# Sequence changes in a minibinder against a fungal phosphohexomutase domain protein

The target is an alpha-D-phosphohexomutase C-terminal domain-containing protein from Fungi incertae sedis, possibly represented here by a single domain.

Target sequence: MSLRAVLADFYAQYGRHYFARYDYEDVSSDGAKGMMAELRANLPAAGSLVLGNADMVVQESGDFSYTDPVDGSFTSGQGLYVRLENGSRFVFRLSGTGSQGATIRLYAEQYHATQVDLDPQQALGPLLQAALAVAKLQEYTGRDAPTVIT

Starting design: MYEELIFDDNLENVAGFYAKELNATVYIFYNKEKKTYILYEVYPEDGSEEIETFSEEELLEFLKSR

The predicted pose of the binder on its target:
Amino acid sequence: MSLRAVLADFYAQYGRHYFARYDYEDVSSDGAKGMMAELRANLPAAGSLVLGNADMVVQESGDFSYTDPVDGSFTSGQGLYVRLENGSRFVFRLSGTGSQGATIRLYAEQYHATQVDLDPQQALGPLLQAALAVAKLQEYTGRDAPTVIT
Amino acid sequence: MYEELIFDDNLENVAGFYAKELNATVYIFYNKEKKTYILYEVYPEDGSEEIETFSEEELLEFLKSR
Repeated sequence: MSLRAVLADFYAQYGRHYFARYDYEDVSSDGAKGMMAELRANLPAAGSLVLGNADMVVQESGDFSYTDPVDGSFTSGQGLYVRLENGSRFVFRLSGTGSQGATIRLYAEQYHATQVDLDPQQALGPLLQAALAVAKLQEYTGRDAPTVIT
Repeated sequence: MYEELIFDDNLENVAGFYAKELNATVYIFYNKEKKTYILYEVYPEDGSEEIETFSEEELLEFLKSR
């Protein structure tokens, strides 16, 4: 019995957490930094609606670089997250920021209790579109599609 | 712990579900270099987190025992 078959049984019993990552590679470093700076300054507040969507009530938002481990180390996570009351979350992170360009990574996850055999991109579609609009990614990068989806 | 796992480029999130009787969210990551799996459990009631690394065979055996 394969791992895939065992996991399918678990999904049927427990529901499924869908997860996806969008990579936007070789974007302007200034554009990527500008996007993250504006997003950090304007993170949706707890209790607000993402893009006015009643199904997307913000539970918490923040910056992983402000986690307070035992020593408050200087390892900046550089990830901005928005967690919704329905258990969904999206995260934006920069990586590879150098003179030649940067990579923006968008992480999205959402739980479905009964619809456990969806295509992950379709299951996460509304969340991914909301995240991209909140961050204004196309405005800052000119991209209307990710380079890599995983 | 969550960010350390999802931000690791060697890890792919391959499964997730909510184990209701444990009140735990379960994530499974695959390490492409080591060809091993990491099972990550989050228990919101007491804020604890558990991590365990498995071979594929060990993971299958563990999951079937649940």

All structures and binding outcomes described here are computed predictions rather than laboratory measurements.

## Round 1: F7W and Y18L

The binder's Phe7, in helix 1, rests against the target's Phe64, Val91, Arg93 and Tyr107, while its Tyr18, in strand 1, meets target Tyr111. With both replaced, predicted binding is sharply reduced relative to the starting design, which remains the parent (the best design so far). No reliable complex emerges. Tryptophan may be too bulky for this site, but the two changes cannot be separated.

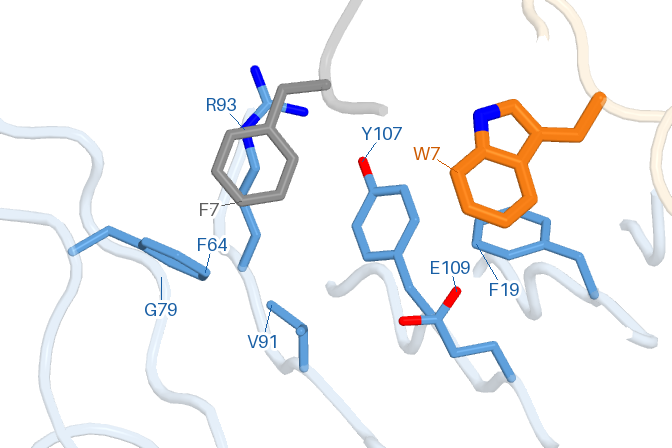
F7W, overlaid on the parent's pose near target Phe64, Val91, Arg93 and Tyr107, with the old side chain gray, the new one orange and target residues blue. These views use one predicted model apiece and draw its polar contacts as dashes; the discussion ignores those that don't recur across predictions.

## Round 2: V14I, Y27H, E56D and L60G

In the binder's strands, Val14 grazes target Tyr11 and Tyr27 hydrogen-bonds to target Glu109. In helix 2, Glu56 brushes target Leu3, and Leu60 covers target Leu3 and Val6. The variant is predicted to bind far worse and is discarded. Its placement is uncertain, although glycine plausibly both removes a hydrophobic contact and loosens the helix.

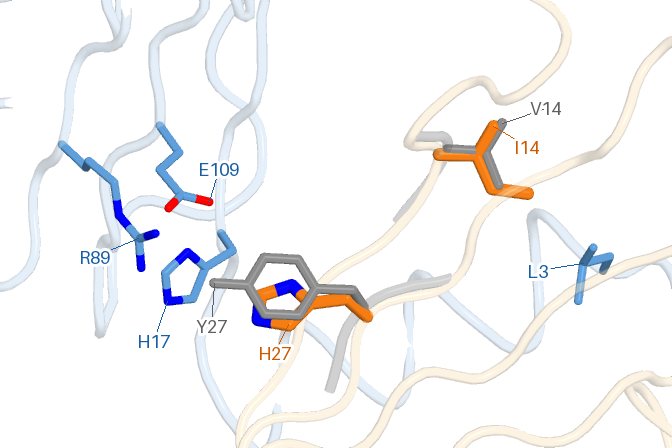
Y27H and V14I, overlaid on the parent's pose, with target Leu3, His17, Arg89 and Glu109.

## Round 3: I6F and E21L

Binder Ile6, in helix 1, touches target Tyr107, and binder Glu21, in a loop, lies against target Tyr14 and hydrogen-bonds to it. This pair gives a poorer predicted binder, so the parent stands. There is no dependable pose to inspect, but leucine cannot supply that hydrogen bond, and phenylalanine may crowd its neighbours.

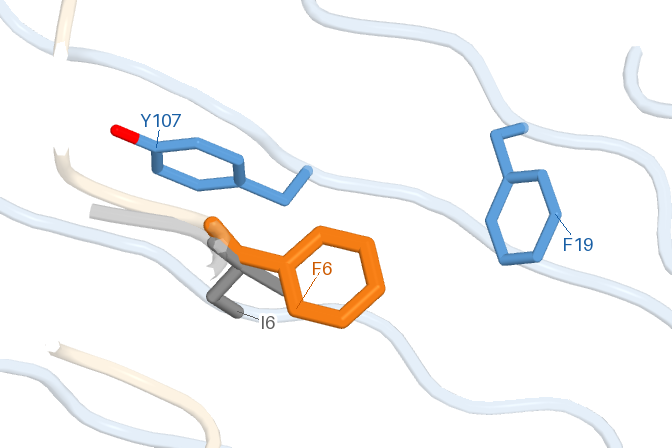
I6F with target Phe19 and Tyr107.

## Round 4: F7A, N13Q and L63A

Alongside Phe7, this round alters binder Asn13, which lies on target Phe19, and binder Leu63, which contacts target Val6 and Phe10. Predicted binding is essentially unchanged, and the parent is retained. Ala7 still reaches target Phe64 and Arg93, Gln13 keeps Phe19, and Ala63 keeps Phe10. Binder Ile6 now meets target Val91 and binder Glu3 forms a salt bridge with target Arg89, which may offset the lost bulk.

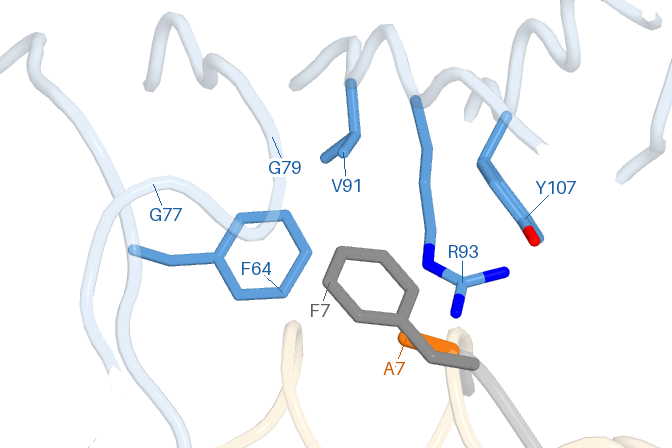
F7A with target Phe64, Val91, Arg93 and Tyr107.

## Round 5: E21V

Binder Glu21, the hydrogen-bond partner of target Tyr14, is now replaced alone. Predicted binding is reduced, and the change is dropped. Although the complex cannot be placed reliably, this result and the earlier leucine variant suggest that a hydrophobic side chain does not substitute for the carboxylate.

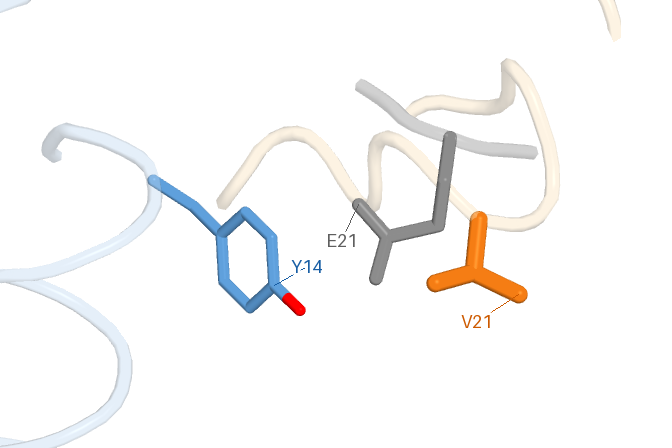
E21V, overlaid on the parent's pose beside target Tyr14.

## Round 6: A15G, Y18D and K64L

Binder Ala15 sits against target Leu7, binder Tyr18 against target Tyr111, and binder Lys64, in helix 2, against target Val6. The variant is predicted to bind better and becomes the parent. Asp18 preserves the Tyr111 contact and adds a hydrogen bond to target His17. Leu64 offers Val6 a wholly nonpolar partner, while Gly15 only skims target Tyr11 and Phe19. The new bond and the leucine are both plausible contributors, but neither is isolated.

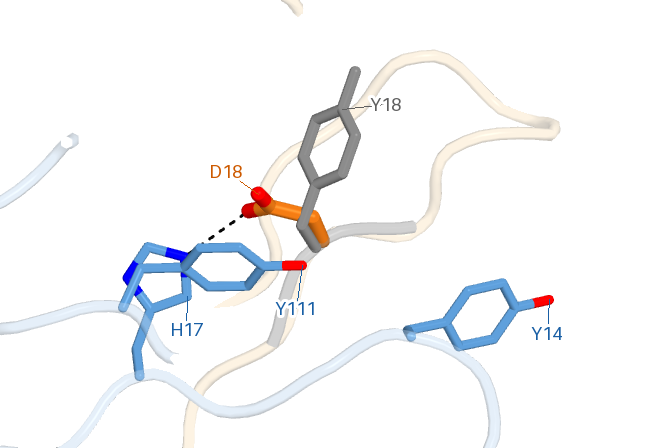
Y18D with target Tyr14, His17 and Tyr111.

## Round 7: N13Q

Binder Asn13, in strand 1, faces the ring of target Phe19. Lengthening it leaves predicted binding about the same, and the parent keeps asparagine. Glutamine makes the same contact, suggesting that one polar amide serves about as well as another here.

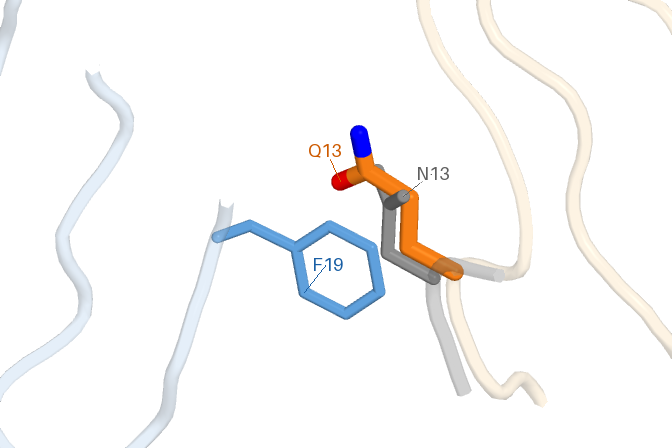
N13Q beside target Phe19.

## Round 8: F7S and L60I

Binder Phe7 now contacts target Gln78 as well as its original partners, and makes a backbone hydrogen bond to target Arg93. Binder Leu60 spans target Leu3 and Val6. The result is a poorer predicted binder, which is not kept. Ser7 retains only glancing contact with Arg93 and Tyr107, and Ile60 trades Val6 for target Ser2. Emptying the aromatic site seems the likelier cost, although alanine was tolerated there alongside other changes.

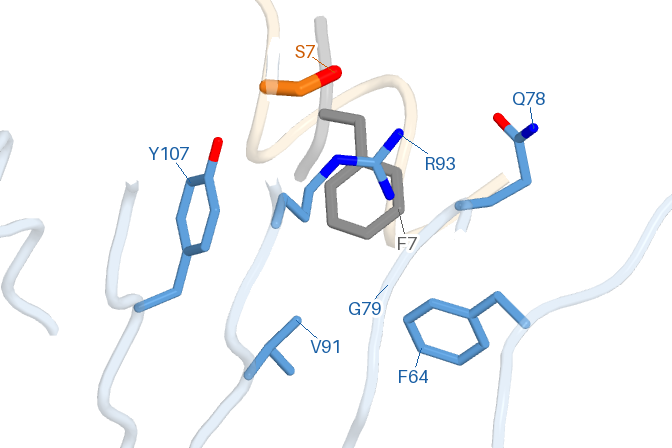
F7S with target Phe64, Gln78, Val91, Arg93 and Tyr107.

## Round 9: D8N, N13Q, A19F and Y27F

On the binder, loop residue Asp8 has no persistent partner, Asn13 meets target Phe19, and Ala19 just reaches target Tyr14. Binder Tyr27 contacts target Phe19 and Glu109, hydrogen-bonding to the latter. Predicted binding is improved, and all four changes pass to the new parent.

The binder's new Phe19 and its neighbour Lys20 both settle against target Tyr14. Binder Phe27 lies on target His17 and Glu109, though Glu109 loses its hydrogen bonds from binder positions 27 and 2. Asn8 remains free, and glutamine at 13 made little difference alone, so the added aromatic packing is a reasonable, unproven explanation.

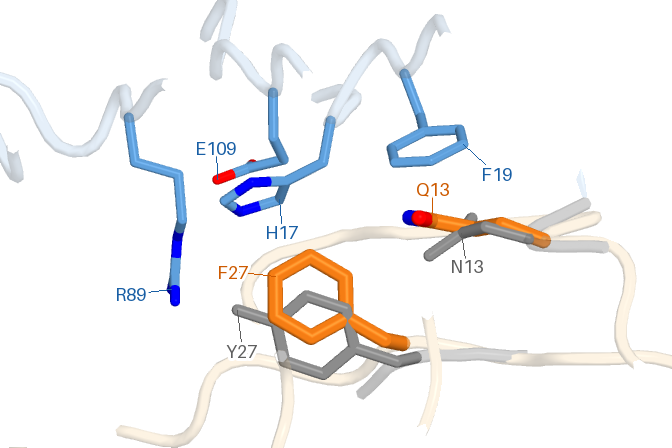
Y27F and N13Q with target His17, Phe19, Arg89 and Glu109.

## Round 10: F7Y, F17A, F19A and K20L

Besides Phe7, these changes affect binder Phe17, which nestles among target Phe10, Tyr11 and Tyr14, and binder Phe19 and Lys20, both on Tyr14. Predicted binding is greatly reduced, leaving the parent in place. No convincing pose results. Stripping two rings from the target's aromatic helical face is probably costly, and the effect of tyrosine at 7 cannot be read separately.

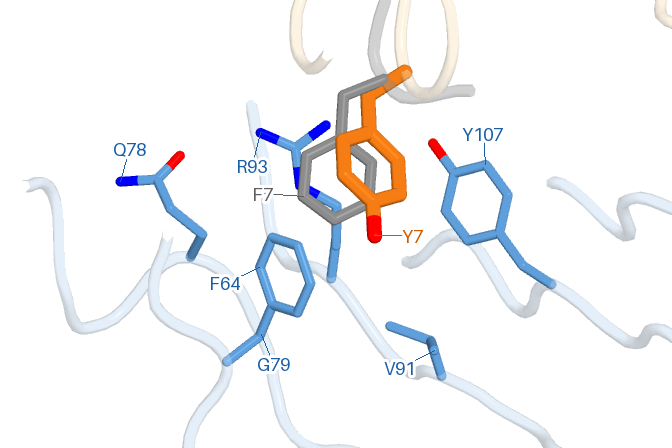
F7Y with target Phe64, Gln78, Val91, Arg93 and Tyr107.

## Round 11: L59R and L64M

In the binder's helix 2, Leu59 contacts target Leu3 and Leu64 contacts target Val6. The variant is a much poorer predicted binder and is set aside. Its pose is unresolved, but methionine is a conservative replacement, making the charge beside Leu3 the stronger suspect.

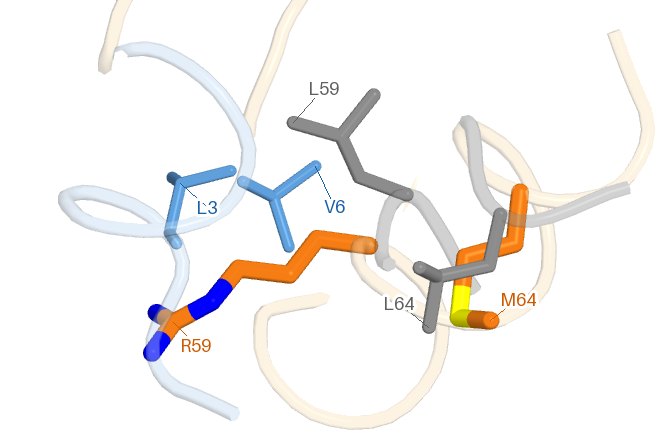
L59R and L64M, overlaid on the parent's pose near target Leu3 and Val6.

## Round 12: F7A and F27Y

Binder Phe7 fills its site around target Val91, and binder Phe27, in strand 2, rests on target His17 and Glu109. Together the replacements are predicted to bind worse, and neither is adopted. Ala7 keeps only target Arg93, although binder Ile6 again reaches Val91. Tyr27 hydrogen-bonds to target Arg89 and Glu109 but leaves His17. These bonds apparently do not repay the lost packing, and the tolerance of alanine in round 4 may depend on the surrounding sequence.

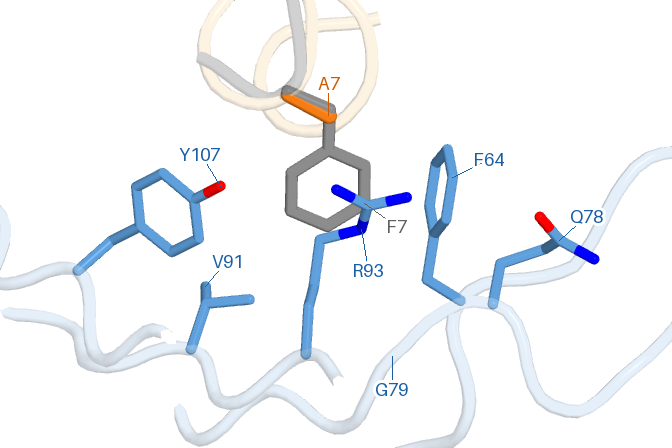
F7A with target Phe64, Gln78, Val91, Arg93 and Tyr107.

## Round 13: Q13M

Binder Gln13 presents a polar side chain to target Phe19. With methionine in its place, predicted binding is improved, and this variant becomes the parent. Met13 touches the same ring, and binder Tyr2 regains its hydrogen bond to target Glu109. The gain belongs to this single change, probably because a nonpolar side chain suits the ring better than an amide.

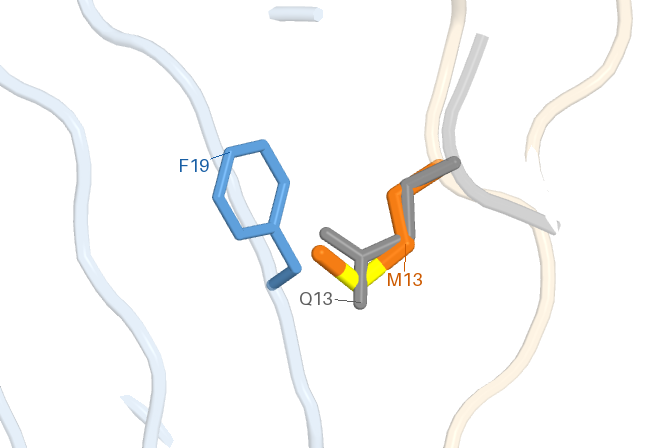
Q13M beside target Phe19.

## Round 14: L60I

Binder Leu60 lies across target Leu3 and Val6. Predicted binding is effectively unchanged by its isomer, so leucine stays. Ile60 contacts target Ser2 and Leu3, apparently an even exchange. This supports the inference that serine caused the loss in round 8.

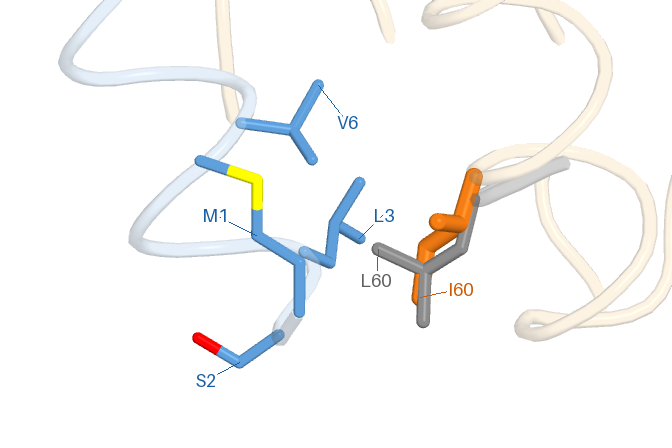
L60I with target Met1, Ser2, Leu3 and Val6.

## Round 15: M13F and P44K

Binder Met13 rests on target Phe19, whereas binder Pro44, in a loop, has no lasting contact. The variant is a better predicted binder and takes over as parent. Phe13 keeps the contact, Lys44 finds no steady partner, and binder Lys20 leaves target Tyr14. Ring-to-ring packing is the likelier source of the gain, though an indirect loop effect remains possible.

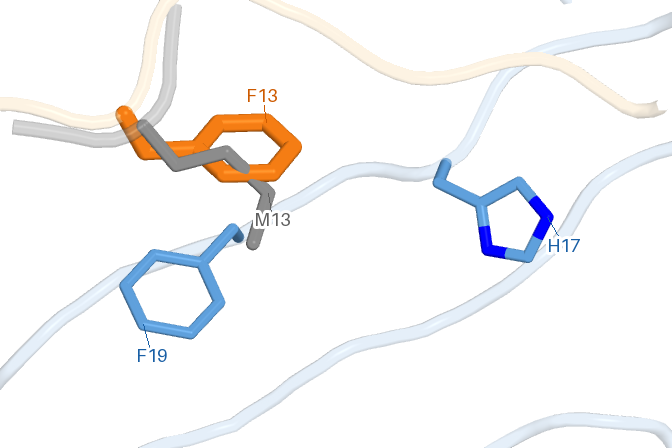
M13F with target His17 and Phe19.

## Round 16: F13M and L59E

Binder Phe13 contacts target Phe19, and binder Leu59 contacts target Leu3. The variant is predicted to bind far worse and is rejected. Met13 retains its partner, but Glu59 has none. Binder Leu60 also loses target Val6, and binder Leu63 loses both Val6 and Phe10, despite a few new contacts elsewhere. Since methionine served well earlier, the charge at 59 probably does most of the damage by dislodging helix 2.

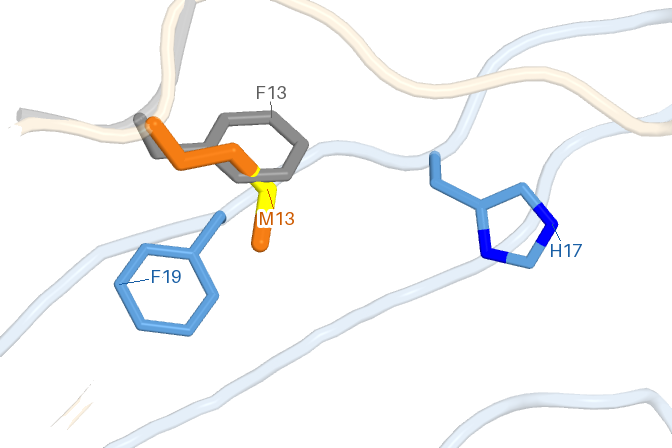
F13M with target His17 and Phe19.

## The final design

The best design is the parent from round 15, carrying D8N, N13F, A15G, Y18D, A19F, Y27F, P44K and K64L. It is predicted to bind far better than the starting design, with a confidently modelled interface.

Final sequence: MYEELIFNDNLEFVGGFDFKELNATVFIFYNKEKKTYILYEVYKEDGSEEIETFSEEELLEFLLSR

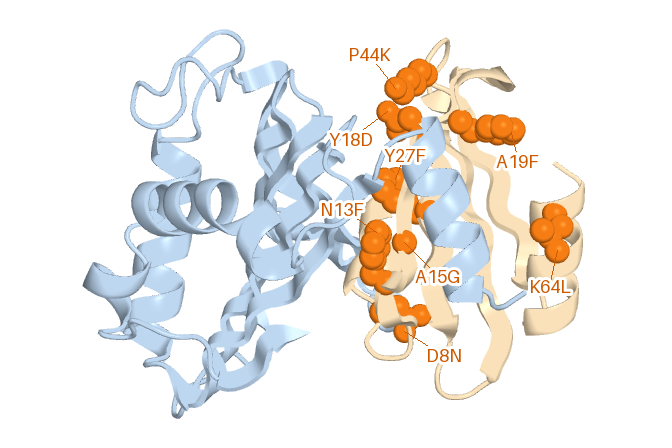
The final complex, with the target pale blue, the binder pale orange and the side chains that differ from the start as orange spheres.

## What the target asks of a binder

The predictions favor hydrophobic coverage of both the target's sheet and its first helix. On the sheet, they favor phenylalanine at binder position 7, against target Phe64, Val91, Arg93 and Tyr107, and methionine or phenylalanine at 13, against target Phe19. Binder Phe27 covers target His17 and Glu109 without needing a hydroxyl. On the helix, binder Phe17 and Phe19 meet the aromatic patch of target Phe10, Tyr11 and Tyr14, while binder leucines 59, 60, 63 and 64 cover target Leu3, Val6 and Phe10. Isoleucine also serves at 60.

Among polar contacts, binder Glu21 to target Tyr14 has the clearest support. The final model also links binder Gly16 and Asp18 to target His17, binder Tyr2 to target Glu109, and binder Asp9 to target Arg21 and Arg105, although none of these is tested alone.

The predictions disfavor aliphatic replacements at binder position 21 and, on evidence from combined changes, either charge at 59, glycine at 60 and removal of the rings at 17 and 19. No replacement at 7, larger or smaller, appears in a better predicted binder.